# Shaping an antibody against UDP-N-acetylglucosamine 2-epimerase

The target is UDP-N-acetylglucosamine 2-epimerase from a hydrothermal vent metagenome.

Target sequence, possibly a single domain: MLGPVRQEVLSGYSNKSKFDKLNTKLKYFEDTQIVDDDYVQAATFSNTCRSKGVQGSHIDFLICAVAFRLKSEIFTTDNDFSYYEKHIPIQLFKM

Starting heavy (HC) and light (LC) variable domains, each numbered sequentially: VH: EVKLEESGGGLVQPGGSMKLSCAASGFTVSKSFVDWVRQSPEKGLEWVAEIRRLSNELAIHYAESVKGRFTVSRDDSKSSVYLQMNSLRAEDTGIYYCSGTQYEYWGQGTLVTVSA VL: QVVLTQSPGIMSASPGEKVTITCSASSSDGLFYWFQQKPGTSPKLWIYSIYYRASGVPARFRGSGSGTSYSLTISRMEAEDAATYYCQQLYDFVYTFGGGTKLEIK

Here is the predicted structure of the unmutated complex.
């Protein structure tokens, strides 16, 4: 599991019960190395979303790129990801 | 182990209808991308449709060549995705594959022949 | 309406030879995929999103490209690499396949 990715996603949580569920889920995705291709993929995702009028942070699209490479769901309470998923091939975990 | 199996193909006359099934095991269809792709000698591979989950809704998209004639549906209790094909044309002839999890898994295909 | 043009349509390569298959798109947007298919079998995902090798794909395969020009490269041809390769673009929720390149072993 990626340290910055896990921390950002967890810090967006406002409910302790949901926080505990998220943390348990993230433990099944062992820390993984970000690879160079992830940064390029994140830029591509950012450009795709921007072309559709959706802005996001660099770290958001890096999260998307890593999840896409690992074919993993993204667990977050950050509503911005629901806008990203309309334009790039990511999957959000749904409780 | 993930498995996909298409069924429901066969011979049908132009203008007819047919329903294909894609039975899945080893992954959750309701949380996955599922695509229909067809193949013919003349056209090669051709994407037909995709069904995927967004956070609060389904997203279904069709190739322009089948829009209005084909409908994708899903039955989560049976782990199955369906392709309802109406107003079939000769150019719809081909092997129809279902593919899951962003093309990571493929079925073996089912042949659809549209011929007078 | 996106059009993908693959080149060449058919090619041969000797074992150990470097092979490059190209895919030209009418639009520079989107994600690119590559598929391998052998006769009598279903297509297999080979490269997803320009760069990433699918599970089990040998390291000798590499995807590359930008803009409207994309390539699949085999650094050293092996007999098992003989197959038909298709590129595919995802653009605006629509997937478009190229016409395929049949790669034969000499």
């Amino acid at each position: 599991m990626l340290g910055p990715v896990r921390q950002e996603v967890l810090s967006g949580y406002s409910n302790k019960s949901k926080f505990d569920k998220l943390n348990t889920k993230l433990k099944y995705f062992e820390d993984t190395q970000i690879v160079d291709d992830d940064y390029v993929q994140a830029a591509t995702f950012s450009n795709t979303c921007r072309s559709k009028g959706v802005q996001g942070s660099h770290i958001d699209f890096l999260i998307c790129a890593v999840a896409f490479r690992l074919k993993s769901e993204i667990f977050t309470t950050d509503n911005d990801f629901s806008y990203y998923e309309k334009h790039i091939p990511i999957q959000l975990f749904k409780m | 182990e993930v498995k996909l199996e298409e069924s429901g193909g066969g011979l049908v006359q132009p203008g007819g209808s047919m329903k294909l099934s894609c039975a899945a095991s080893g992954f959750t269809v309701s949380k996955s991308f599922v695509d229909w792709v067809r193949q013919s000698p003349e056209k090669g591979l051709e994407w037909v449709a995709e069904i995927r989950r967004l956070s609060n809704e389904l997203a279904i998209h069709y190739a322009e060549s089948v829009k209005g004639r084909f409908t994708v549906s899903r039955d989560d209790s049976k782990s199955s995705v369906y392709l309802q094909m109406n107003s079939l044309r000769a150019e719809d002839t081909g092997i129809y594959y279902c593919s899951g999890t962003q093309y990571e898994y493929w079925g073996q295909g089912t042949l659809v022949t549209v011929s007078a | 309406q996106v059009v993908l043009t693959q080149s060449p349509g058919i090619m041969s390569a000797s074992p150990g030879e470097k092979v490059t298959i190209t895919c030209s798109a009418s639009s520079s947007d989107g994600l690119f995929y590559w598929f391998q298919q052998k006769p009598g079998t279903s297509p297999k995902l080979w490269i997803y999103s320009i760069y990433y090798r699918a599970s089990g794909v040998p390291a000798r395969f590499r995807g590359s490209g930008s803009g409207t020009s994309y390539s699949l490269t085999i650094s050293r041809m092996e007999a098992e690499d003989a197959a038909t390769y298709y590129c595919q673009q995802l653009y605006d929720f629509v997937y478009t396949f190229g016409g395929g390149t049949k790669l034969e072993i000499k």

All structures and binding changes here come from computer prediction, not measurement.

## Variant 1

What do LC glycine 30 to tyrosine and LC aspartate 92 to tyrosine do to predicted binding? They impair it. In the parent, LC Gly30 grazes target Thr44 and LC Asp92 forms a salt bridge with target Lys52. The variant has no reliable pose, so lost charge and added bulk are only suspects.

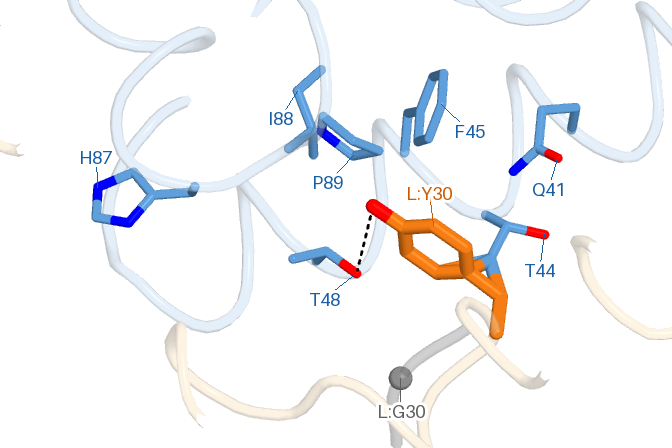
LC glycine 30 to tyrosine near target Thr44 and Phe45, with the old side chain gray, the new orange and target residues blue. Here and below, any dashes link polar atoms that lie close in one sampled model; the description keeps to bonds found in a majority of the models.

## Variant 2

Would HC serine 55 to threonine with LC phenylalanine 93 to glycine make a stronger or weaker candidate? Neither, by prediction. HC Thr55 keeps a hydroxyl and still hydrogen-bonds to target Glu85, though no longer to Lys94. LC Gly93 gives up packing against target Lys86 and His87, which appears dispensable here.

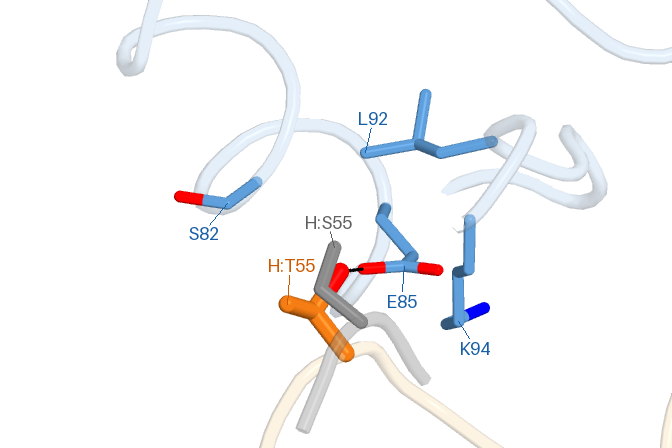
HC serine 55 to threonine near target Glu85 and Lys94.

## Variant 3

Does HC threonine 101 to asparagine compromise predicted binding? No, it improves it, and this becomes the parent. Threonine brushes target Lys71; asparagine also brushes Gln91. The backbone of HC Gln102 gains a hydrogen bond to target Lys71, while that of HC Lys31 loses its bond to Gln91. The benefit may be indirect, through the loop's positioning.

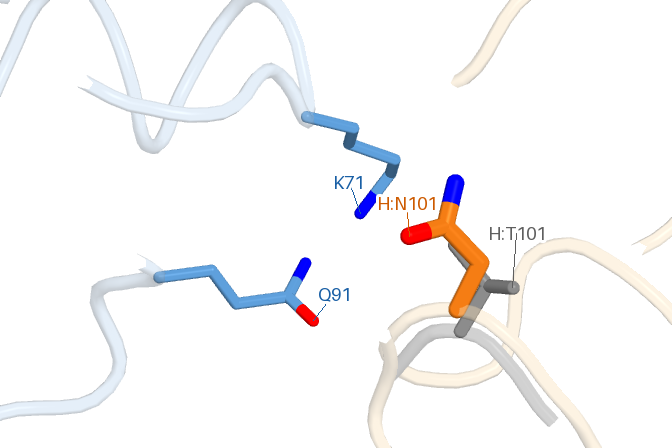
HC threonine 101 to asparagine near target Lys71 and Gln91.

## Variant 4

How do HC arginine 52 to glycine and LC tyrosine 52 to isoleucine affect predicted binding? They impair it severely, leaving no trustworthy pose. In the parent, HC Arg52 hydrogen-bonds to the target backbone at Glu85 and Ile90. LC Tyr52 lies against target Asp37, Gln41, Phe68 and Arg69 and hydrogen-bonds to Asp38. Neither replacement side chain can donate such bonds.

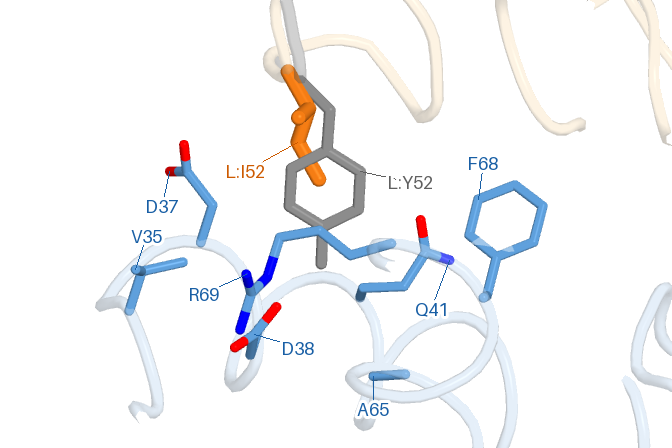
LC tyrosine 52 to isoleucine, overlaid on the parent's pose, near target Asp37, Asp38 and Arg69.

## Variant 5

Is the candidate stronger or weaker with HC leucine 54 to valine and LC aspartate 92 to asparagine? Much weaker, the prediction says, and its pose is uncertain. Shorter valine may miss target Glu85, where leucine rests, and neutral asparagine cannot form the salt bridge with target Lys52. Either could be responsible.

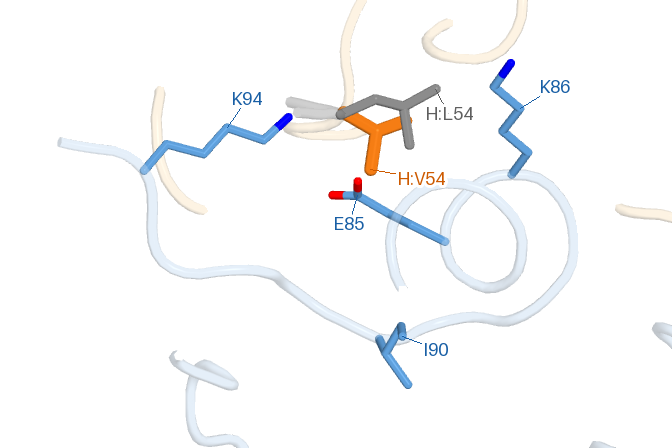
HC leucine 54 to valine near target Glu85 and Lys86.

## Variant 6

Do HC lysine 31 to arginine and LC glycine 30 to asparagine cost any predicted binding? No, they roughly match the parent, which stays. Where lysine only skims target Glu73 and Gln91, arginine forms a salt bridge with Glu73 and packs against target Phe93. LC Asn30 adds a faint touch on target Thr44. New contacts need not bring a gain.

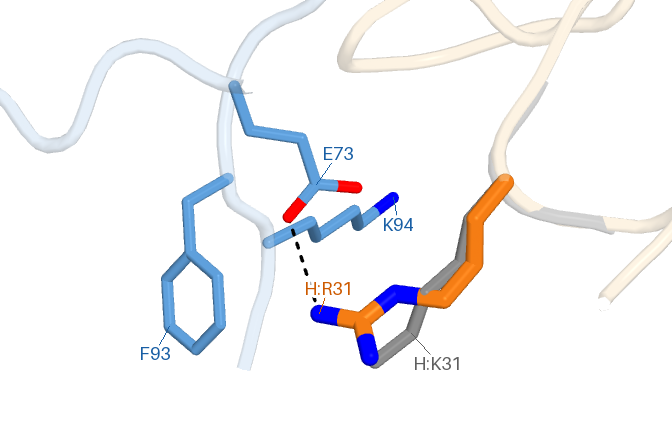
HC lysine 31 to arginine near target Glu73 and Phe93.

## Variant 7

What about HC glutamine 102 to leucine with LC phenylalanine 93 to asparagine? Predicted binding falls, and no dependable pose emerges. HC Gln102 normally rests on target Phe68 and hydrogen-bonds to the backbone of Pro89, which leucine's side chain cannot do. LC Phe93 covers target Lys86 through Pro89, but its earlier removal was tolerated, making glutamine the likelier loss.

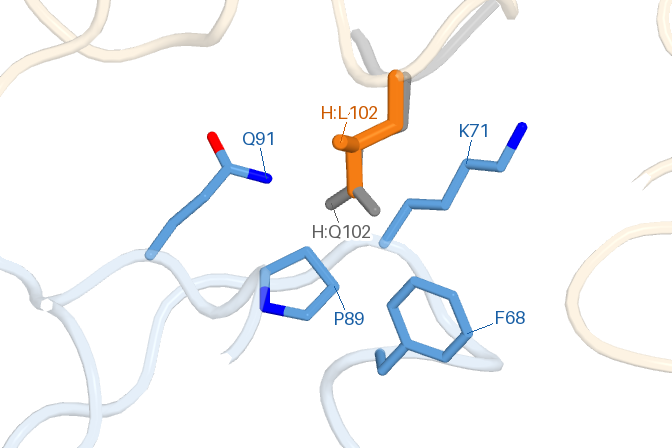
HC glutamine 102 to leucine near target Phe68 and Pro89.

## Variant 8

Would HC lysine 31 to arginine with HC serine 55 to tyrosine be stronger or weaker? Stronger, as modelled, and both carry forward. HC Arg31 again engages target Glu73 and Phe93, and its backbone bonds to Gln91. HC Tyr55 trades serine's side-chain bond to target Glu85 for packing on Leu92 and Lys94, while its backbone bonds to Glu85 and Lys94. Since arginine brought no gain in variant 6, the ring plausibly helps, though it is never tested alone.

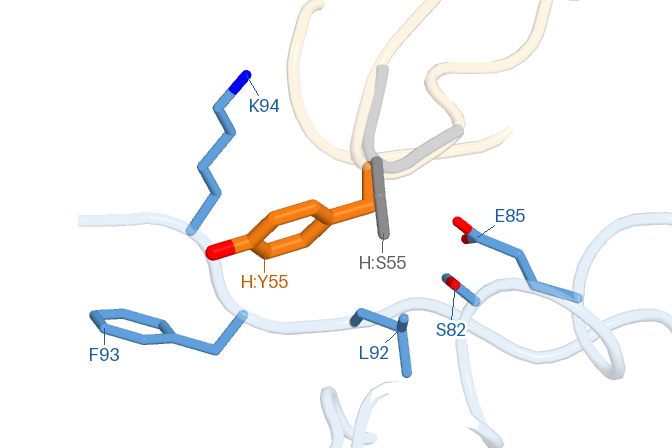
HC serine 55 to tyrosine near target Glu85, Leu92 and Lys94.

## Variant 9

Do LC aspartate 29 to asparagine and LC isoleucine 50 to proline compromise predicted binding? No, they improve it greatly, giving a new parent. LC position 29 just grazes target Thr48 either way. Isoleucine has no consistent contact, whereas LC Pro50 nestles against target Val40 and Gln41. Proline may also stiffen the loop, but the pair shares the credit.

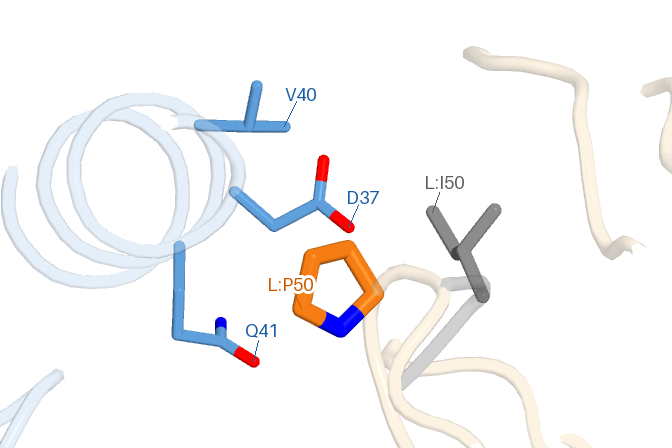
LC isoleucine 50 to proline near target Val40 and Gln41.

## Variant 10

What happens to predicted binding with HC asparagine 101 to leucine and LC tyrosine 48 to tryptophan? It declines. HC Leu101 loses the light touch on target Gln91. LC Trp48 still meets target Phe68 and Lys71 but drops tyrosine's packing and backbone hydrogen bond at Arg69. A new salt bridge from HC Glu104 to target Lys71 apparently cannot compensate.

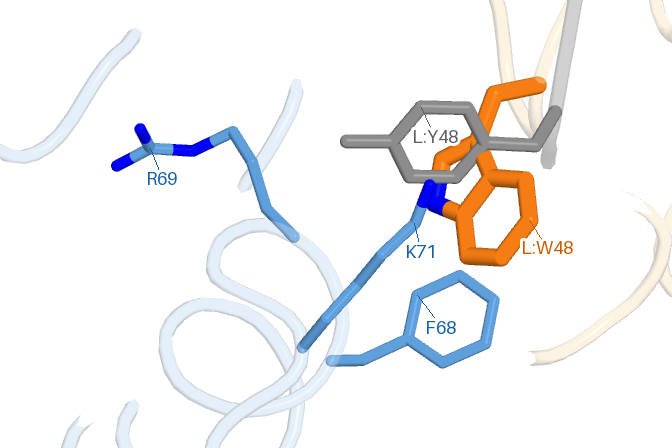
LC tyrosine 48 to tryptophan near target Phe68, Arg69 and Lys71.

## Variant 11

Would HC arginine 31 to isoleucine with LC leucine 90 to threonine strengthen or weaken the candidate? Neither; it is predicted to be about equivalent, so the parent stays. HC Arg31 and Arg53 lose their salt bridges to target Glu73, and LC position 90 leaves target Pro89. Relief from repulsion near target Arg6, plus new contacts from HC Ser32 and Asn101 to target Gln91, may offset this.

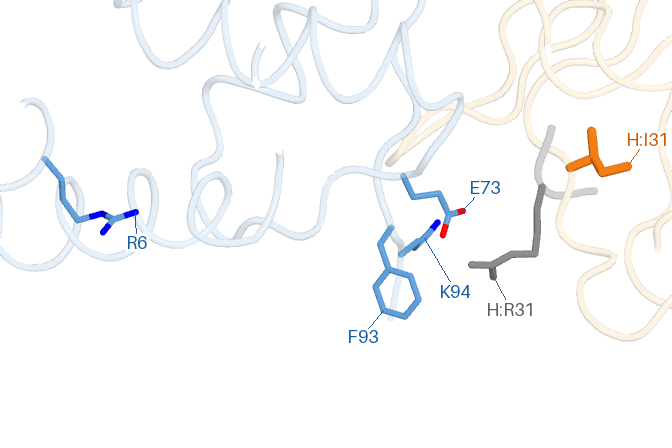
HC arginine 31 to isoleucine near target Arg6 and Glu73.

## Variant 12

Does LC leucine 31 to isoleucine with LC tyrosine 48 to tryptophan harm predicted binding? Yes, greatly. LC Ile31 still packs on target Phe45 and Pro89, and LC Trp48 on Phe68, Arg69 and Lys71, though without the bond to Arg69's backbone. These modest contact changes do not explain so large a drop.

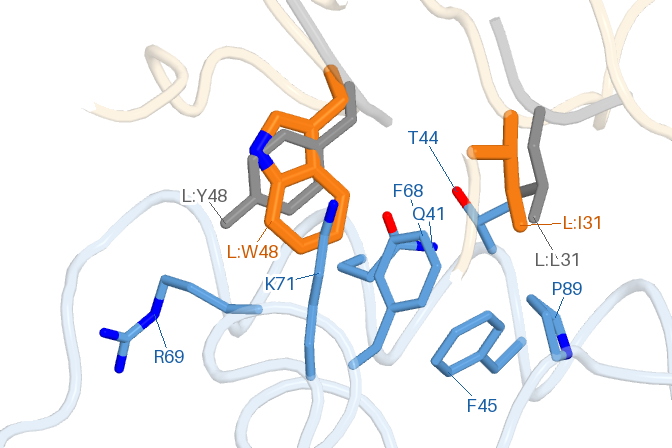
LC leucine 31 to isoleucine and tyrosine 48 to tryptophan near target Phe45, Phe68, Arg69 and Pro89.

## Variant 13

And HC arginine 31 to asparagine with LC serine 49 to phenylalanine? Predicted binding drops sharply. HC Asn31 exchanges the salt bridge to target Glu73 for a backbone bond to Gln91. LC Phe49 loses serine's side-chain bond to target Gln41 and its contact with Phe68, lying against Gln41 and Thr44 instead. Because variant 11 tolerates losing the arginine, the bulky ring is the likelier cause.

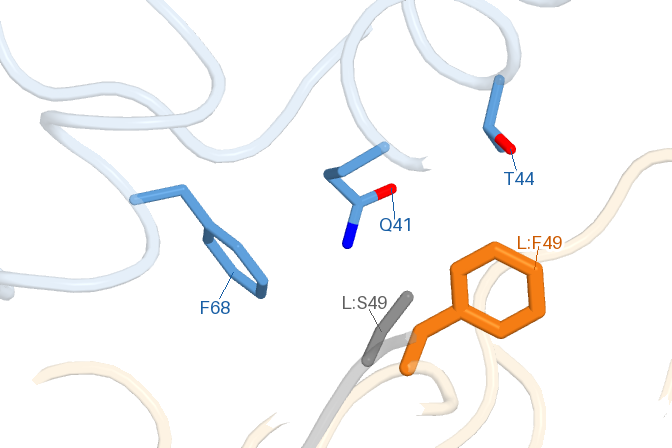
LC serine 49 to phenylalanine near target Gln41, Thr44 and Phe68.

## Variant 14

Is LC tyrosine 48 to arginine a stronger or weaker prospect? Neither, in the prediction, and tyrosine stays. Arginine packs on target Phe68 and Lys71 and bonds to the backbone of Phe68 instead of Arg69. It brings like charge near target Lys71, which gains a salt bridge with HC Glu104. The Arg69 bond thus seems replaceable; tryptophan makes no substitute bond.

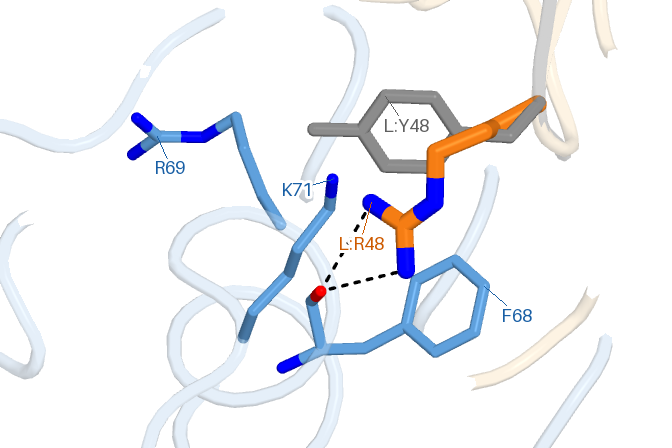
LC tyrosine 48 to arginine near target Phe68, Arg69 and Lys71.

## Variant 15

Do HC leucine 54 to lysine and LC tyrosine 51 to phenylalanine set predicted binding back? Yes, they do. HC Lys54 loses leucine's contact with target Glu85 despite its complementary charge, and HC Arg52 and Tyr55 lose bonds to that residue too. LC Phe51 keeps target Asp37 but loses Val40. Both loops seem to loosen.

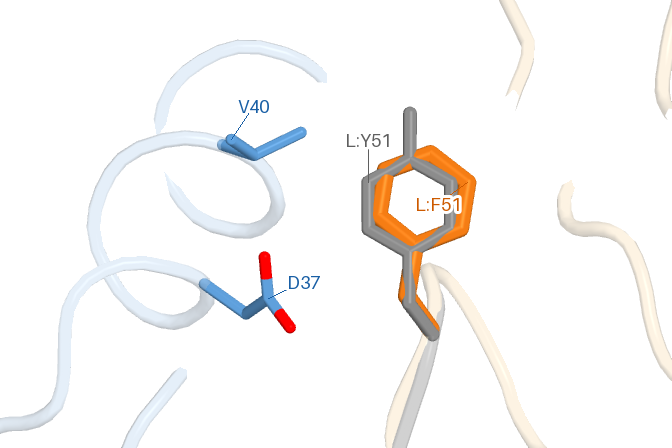
LC tyrosine 51 to phenylalanine near target Asp37 and Val40.

## Variant 16

How does predicted binding respond to HC leucine 54 to tyrosine and LC tyrosine 52 to methionine? It suffers badly. HC Tyr54 keeps target Glu85 and adds Lys86 and the backbone of Ser82, but HC Arg52 loses its bond to target Ile90. LC Met52 retains target Asp37 and Arg69 while losing Phe68 and the hydrogen bond to Asp38, suggesting that tyrosine's ring and hydroxyl matter.

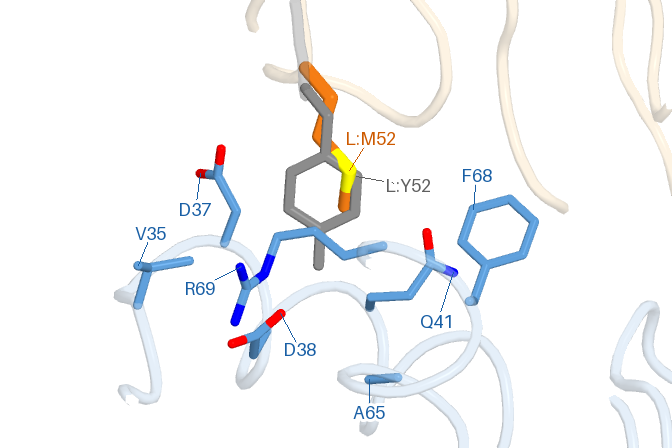
LC tyrosine 52 to methionine near target Asp37, Asp38, Phe68 and Arg69.

## Variant 17

Would HC arginine 31 to glutamate with HC arginine 52 to leucine be stronger or weaker? Far weaker, by prediction, with no credible pose. Glutamate could repel target Glu73, and leucine cannot replace arginine's bonds to the target backbone at Glu85, Ile88 and Ile90.

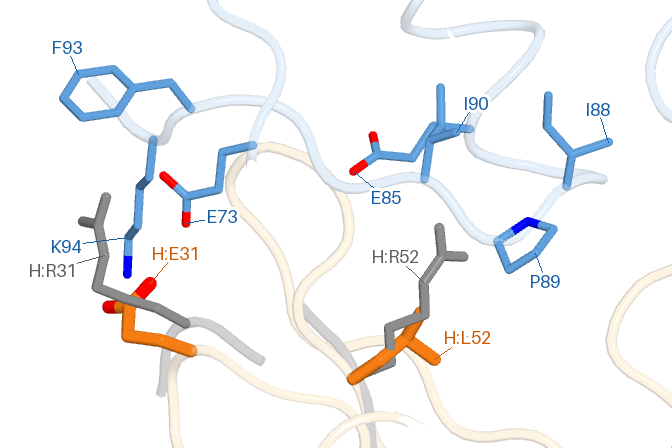
HC arginine 31 to glutamate and arginine 52 to leucine near target Glu73, Glu85, Ile88 and Ile90.

## What does this target want?

The best design is variant 9, with a confidently modelled interface and far better predicted binding than the start. It carries HC Arg31, Tyr55 and Asn101, and LC Asn29 and Pro50.

Its sequence: VH: EVKLEESGGGLVQPGGSMKLSCAASGFTVSRSFVDWVRQSPEKGLEWVAEIRRLYNELAIHYAESVKGRFTVSRDDSKSSVYLQMNSLRAEDTGIYYCSGNQYEYWGQGTLVTVSA VL: QVVLTQSPGIMSASPGEKVTITCSASSSNGLFYWFQQKPGTSPKLWIYSPYYRASGVPARFRGSGSGTSYSLTISRMEAEDAATYYCQQLYDFVYTFGGGTKLEIK

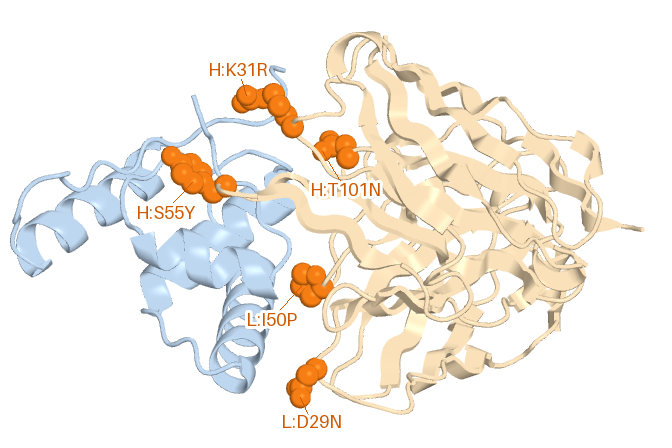
The final complex, with target pale blue, binder pale orange and side chains changed from the start as orange spheres.

Although most mutations came in pairs, the predictions favor a consistent picture. Along target Glu85 to Lys94, they favor HC Arg52 donating hydrogen bonds to the backbone, leucine at HC 54 and an aromatic ring at HC 55. Nearby, they favor polar amides at HC 101 and 102.

Against the target's helices, they favor small, polar LC Ser49, compact Pro50, and Tyr51 and Tyr52, the latter bonding to target Asp38. LC 48 suits tyrosine or arginine, which both pack and reach the target backbone, and LC 92 suits a negative charge facing target Lys52.

HC Arg31 and LC Leu90 and Phe93 appear more negotiable. The predictions discourage tryptophan at LC 48, bulk at LC 49, and removing HC Arg52, LC Tyr52 or LC Asp92.